# Mutating a minibinder against a flavin reductase-like protein

The target is a flavin reductase-like domain-containing protein from Hyphomicrobiales.

Target sequence: MRGMAESQDLTFRQMMGRFATGVAVVLTAGRNGPVGLTVNSLTSLSLDPPLLLFCAKNSSRTAEAVLDCGLFSVNILAAAQTDVSSFFAGQRERWDITKCRGHGAWLAIPDCNGALLCKVASVYPGGDHSIIVGEVKEILAPAAPQRPLLFHEGRYRLLPHQESALCR

Starting binder sequence: MTREELEKLAEELLEQIGELAEIVNAADSEITFGGEEPEPASEEDIERYSELIKAYIEVKAALAQ

All structures and outcomes here are computed predictions, and none has been tested by experiment.

## Leu14Lys

Binder Leu14, in the first helix, rests against target Arg94. Once Leu14Lys is introduced, the binder is predicted to be far weaker than the starting design, our current lead. The mutant has no reliable placement on the target, perhaps because lysine brings a positive charge beside the arginine.

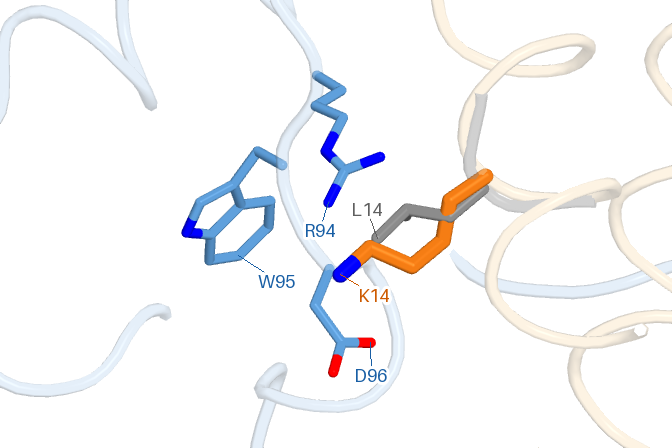
Leu14Lys overlaid on the earlier pose near target Arg94, with the old side chain gray, the new one orange and target residues blue. The close-ups each come from a single predicted structure, whose polar contacts are dashed; only those that persist from model to model count as bonds in the text.

## Ile57Arg

Binder Ile57, in the second helix, grazes target Asn32, Gly33, Pro34 and Thr98. With Ile57Arg, predicted affinity falls below the current lead's. Arginine sits more firmly against target Gly33 and Thr98, so the contacts do not explain the decline.

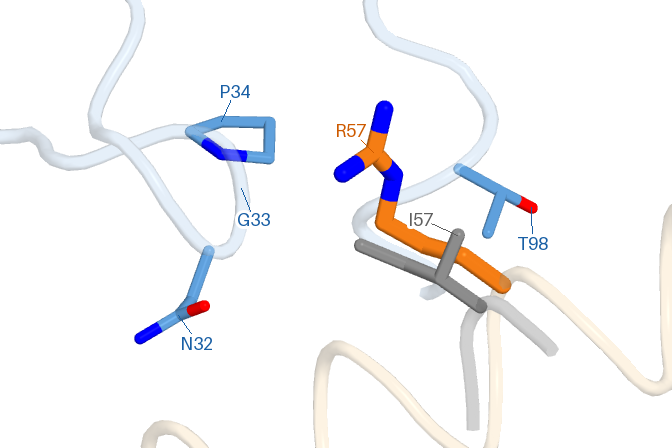
Ile57Arg near target Asn32, Gly33, Pro34 and Thr98.

## Glu22Asp

Binder Glu22, in the first helix, lies against target Arg92 and forms a salt bridge with it. The expected effect of Glu22Asp on affinity is detrimental. Aspartate still touches that arginine but trades the bridge for a hydrogen bond to its backbone. Aspartate's poorer fit in helices may be the cost.

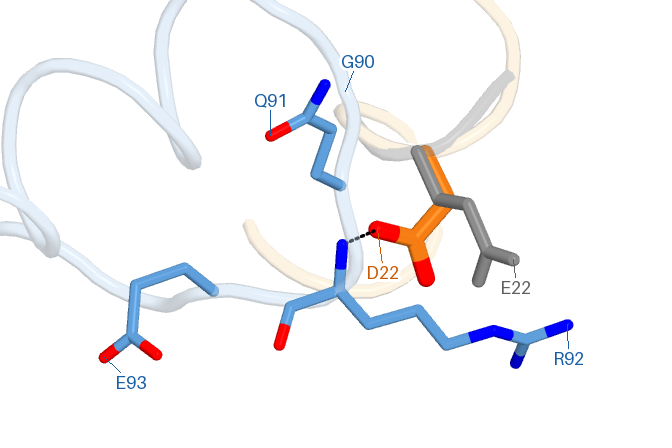
Glu22Asp beside target Arg92.

## Glu30Met

Binder Glu30, in the loop, nestles against target Leu37, Val39 and Ala56, hydrogen bonding to His129 and the Lys57 backbone. Glu30Met comes out about level with the current lead in predicted affinity and is not kept. Methionine loses both bonds but lies against target Leu37, Val39, Cys55, Ala56 and His129. Nonpolar contact plausibly makes up the difference.

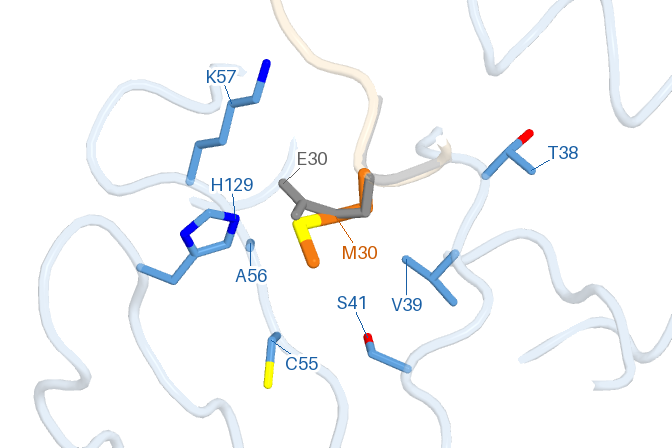
Glu30Met among target Val39, Cys55, Ala56, Lys57 and His129.

## Ala26Glu

Binder Ala26, late in the first helix, sits against target Gly90. The Ala26Glu mutant is predicted to bind far more weakly than the current lead. Glutamate only brushes target Leu37, Ser59, Ser60, Phe88 and Ala89, and binder Glu30 loses touch with target Val39. The site seems too tight for a long, charged side chain.

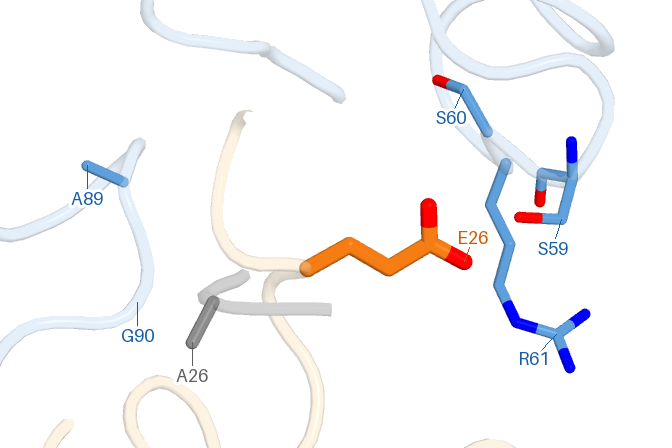
Ala26Glu near target Ser59, Ser60, Ala89 and Gly90.

## Asp28Ala

Binder Asp28 ends the first helix, touching target Ser60 and hydrogen bonding to the Arg61 and Thr62 backbone and the Thr62 side chain. Asp28Ala probably leaves the binder holding the target much less tightly. No dependable binding arrangement emerges, presumably because a methyl group cannot make those bonds.

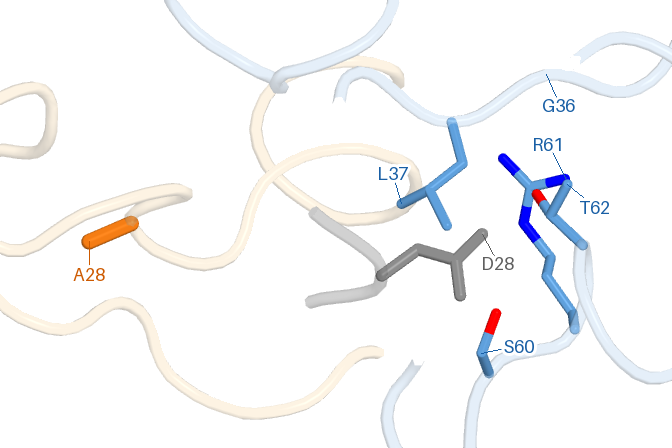
Asp28Ala overlaid on the earlier pose near target Ser60, Arg61 and Thr62.

## Glu37Met

Binder Glu37, in the loop, forms salt bridges with target Arg13 and Lys57. Once Glu37Met is introduced, the binder is predicted to be weaker. Methionine merely leans on target Arg13, which suggests that charge matters more than bulk here.

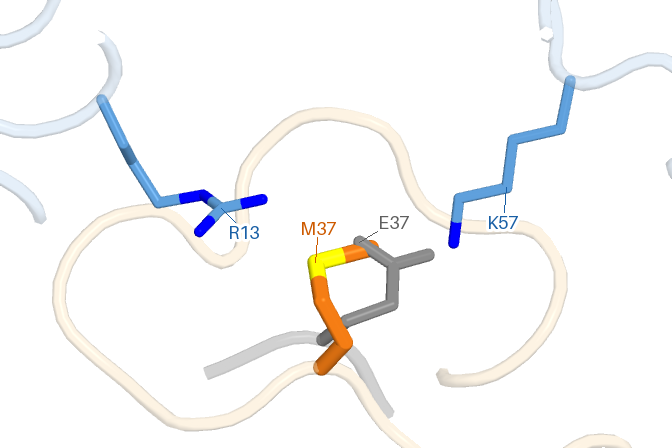
Glu37Met with target Arg13 and Lys57.

## Glu11Arg

Binder Glu11, in the first helix, forms a salt bridge with target Arg94. With Glu11Arg, predicted affinity is diminished relative to the current lead. The new arginine finds no lasting partner on the target, probably because an attraction has become a repulsion.

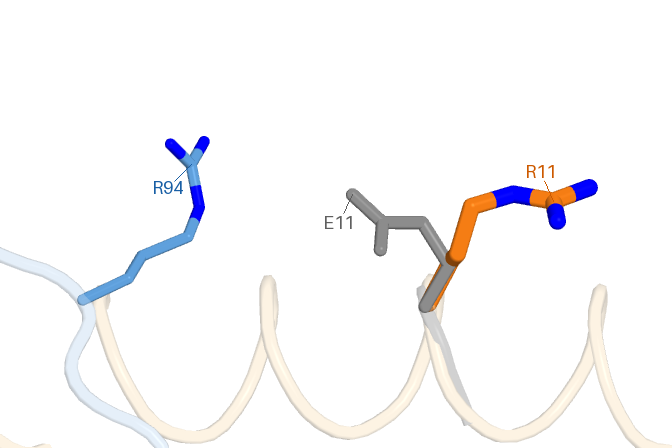
Glu11Arg near target Arg94.

## Asp28Ile

Here a branched, nonpolar side chain replaces binder Asp28, which bonds to target Arg61 and Thr62. The expected effect of Asp28Ile on affinity is strongly detrimental. The mutant cannot be placed with confidence, so added bulk apparently cannot stand in for hydrogen bonds.

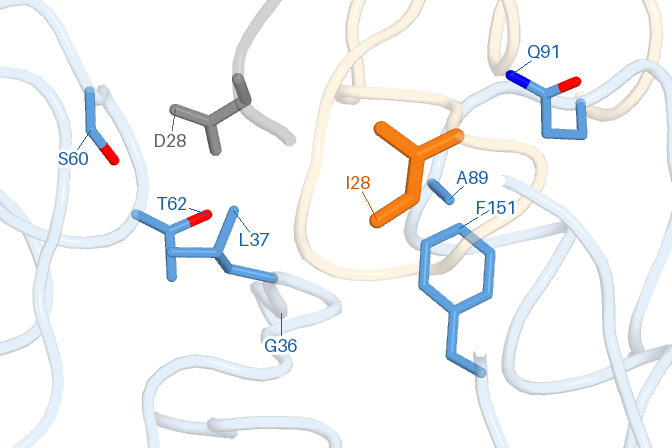
Asp28Ile overlaid on the earlier pose near target Leu37, Ser60 and Thr62.

## Asp28Leu

Leucine resembles binder Asp28 in shape but lacks the oxygens that engage target Arg61 and Thr62. Against the current lead, Asp28Leu comes out far worse in predicted affinity. Its position on the target is again uncertain, suggesting that shape alone is insufficient.

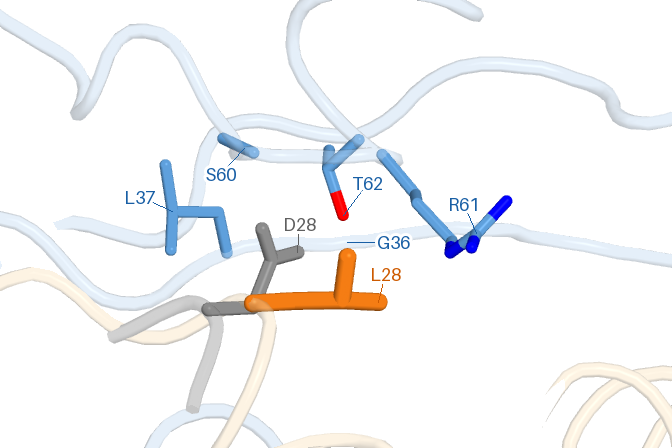
Asp28Leu near target Ser60, Arg61 and Thr62.

## Ile31Lys

Binder Ile31, in the loop, fits against target Thr38, Val39, Asn40 and Phe151. The Ile31Lys mutant is predicted to bind more weakly than the current lead. Residue 31 leaves that patch for target Arg13, touching it and hydrogen bonding through its own backbone. The patch probably prefers a nonpolar occupant.

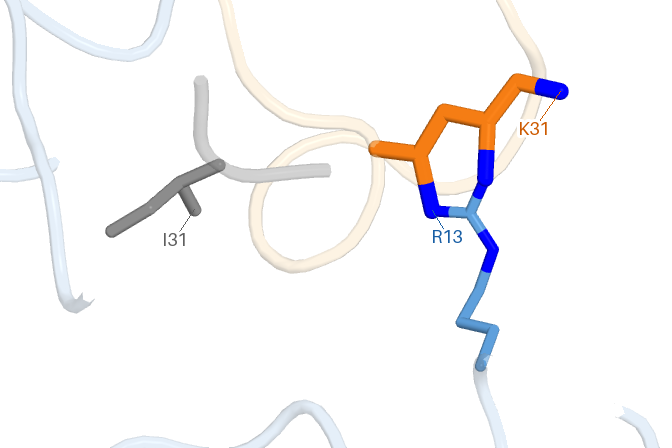
Ile31Lys near target Arg13, with the old binder overlaid on the new pose.

## Glu22Lys

This mutation reverses the charge of binder Glu22, the salt bridge partner of target Arg92. Glu22Lys probably leaves the binder holding the target more tightly, and the mutant becomes the current lead. Lysine only skims target Gly90, so the contacts do not explain the gain. The bridge appears dispensable, and its loss is unlikely to be the whole story for Glu22Asp.

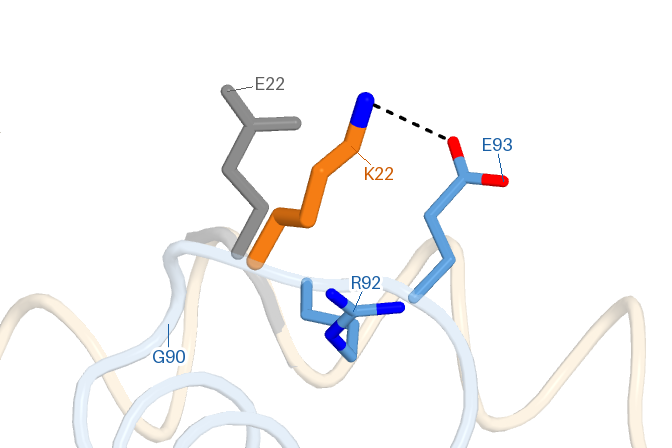
Glu22Lys near target Gly90, Arg92 and Glu93.

## Thr32Asn

Binder Thr32, in the loop, hydrogen bonds to target Arg13. Once Thr32Asn is introduced, the binder is predicted to be tighter, and it takes over as the current lead, carrying Glu22Lys along. Asparagine rests against the same arginine without that bond. The contacts offer no clear reason, though asparagine may suit the loop's shape better.

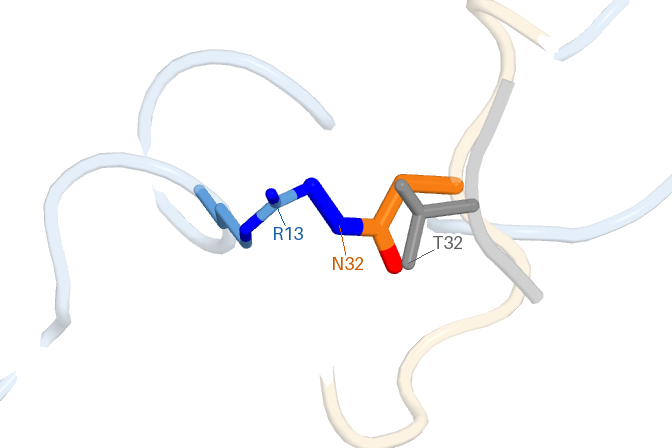
Thr32Asn beside target Arg13.

## Ile31Leu

In the current lead, binder Ile31 touches target Thr38, Val39, Asn40, Ala89 and Phe151. With the isomeric swap Ile31Leu, predicted affinity drops. Leucine gains target Tyr156 but loses Val39 and Ala89, while binder Phe33 trades target Gln91 and Phe151 for Phe12. Branching seems to matter here as well as nonpolar character.

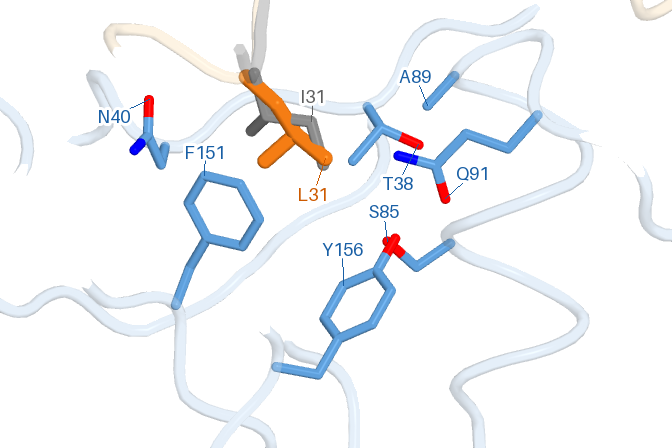
Ile31Leu among target Thr38, Asn40, Ala89, Phe151 and Tyr156.

## Asp28Asn

Binder Asp28 now adds a salt bridge with target Arg61 to its hydrogen bonds with Arg61 and Thr62. The expected effect of Asp28Asn on affinity is severely detrimental. Asparagine makes only glancing contact with target Leu37 and Lys57, and binder Asn25 and Glu30 lose hydrogen bonds to target Arg61 and Thr38, respectively. Since even this close mimic falls short, the charged carboxylate is probably what the site needs.

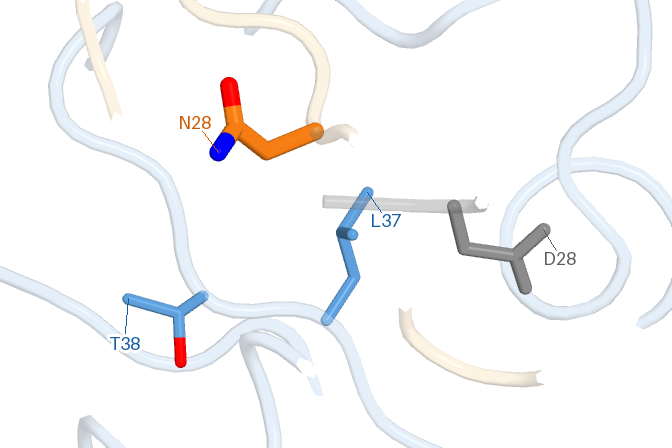
Asp28Asn near target Leu37 and Thr38, with the old binder overlaid on the new pose.

## Leu14Tyr

An aromatic ring replaces binder Leu14, which lies against target Arg94. Leu14Tyr comes out ahead in predicted affinity, and the mutant becomes the current lead. Tyrosine touches both target Arg94 and Asp96, and binder Glu19 takes over Glu11's salt bridge to Arg94. A broad, uncharged ring plausibly covers the arginine better than leucine, without lysine's repulsion.

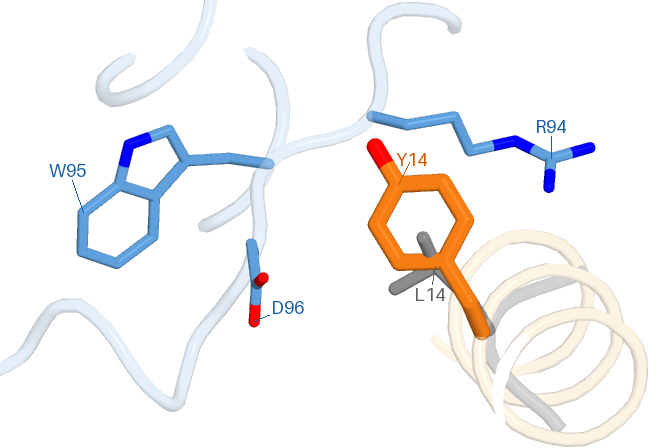
Leu14Tyr near target Arg94, Trp95 and Asp96.

## Gly35Gln

Binder Gly35, in the loop, has no persistent target contact in the current lead. The Gly35Gln mutant is predicted to bind about as strongly and is not carried forward. Glutamine just grazes target Gln91, and binder Ile46 loses contact with target Arg61. The position probably lies too far out to contribute much.

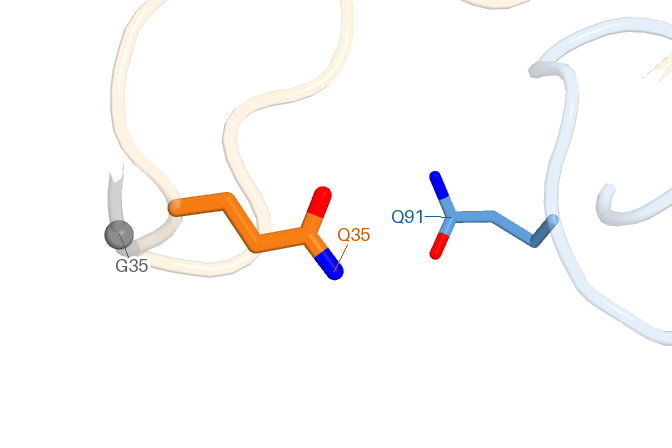
Gly35Gln near target Gln91.

## The final design

The best design combines Leu14Tyr, Glu22Lys and Thr32Asn and is predicted to bind far better than the starting binder, with a confidently modelled interface. In this complex, binder Lys22 touches target Gln91, and binder Asn32 does hydrogen bond to target Arg13.

Final binder sequence: MTREELEKLAEELYEQIGELAKIVNAADSEINFGGEEPEPASEEDIERYSELIKAYIEVKAALAQ

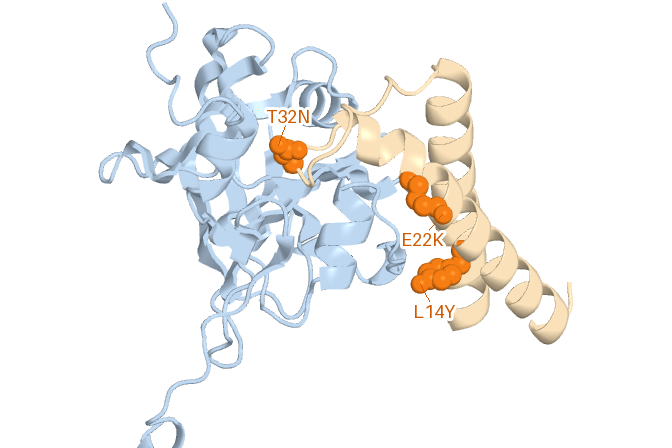
The whole final complex, with the target pale blue, the binder pale orange and the side chains changed from the start as orange spheres.

## What this target wants from a binder

Above all, the predictions favor aspartate at binder position 28, engaging target Arg61 and Thr62. Nearby, they favor a small residue at 26, against target Gly90, and isoleucine at 31, against target Val39 and Phe151. Position 30 accepts glutamate or methionine.

Around target Arg94, the predictions favor tyrosine at binder position 14, with acidic neighbors. They also prefer glutamate at 37 for target Lys57, asparagine at 32 beside target Arg13, and lysine at 22, although the last two preferences remain unexplained. Binder Ile17, Ala21 and Asn25 meet target Phe87, and binder Tyr56 and Lys60 meet target Asp96, but these positions are untested.

The predictions argue against replacing binder Asp28, even with asparagine, and against positive charge at 11, 14 or 31, glutamate at 26, aspartate at 22, leucine at 31, methionine at 37 and arginine at 57.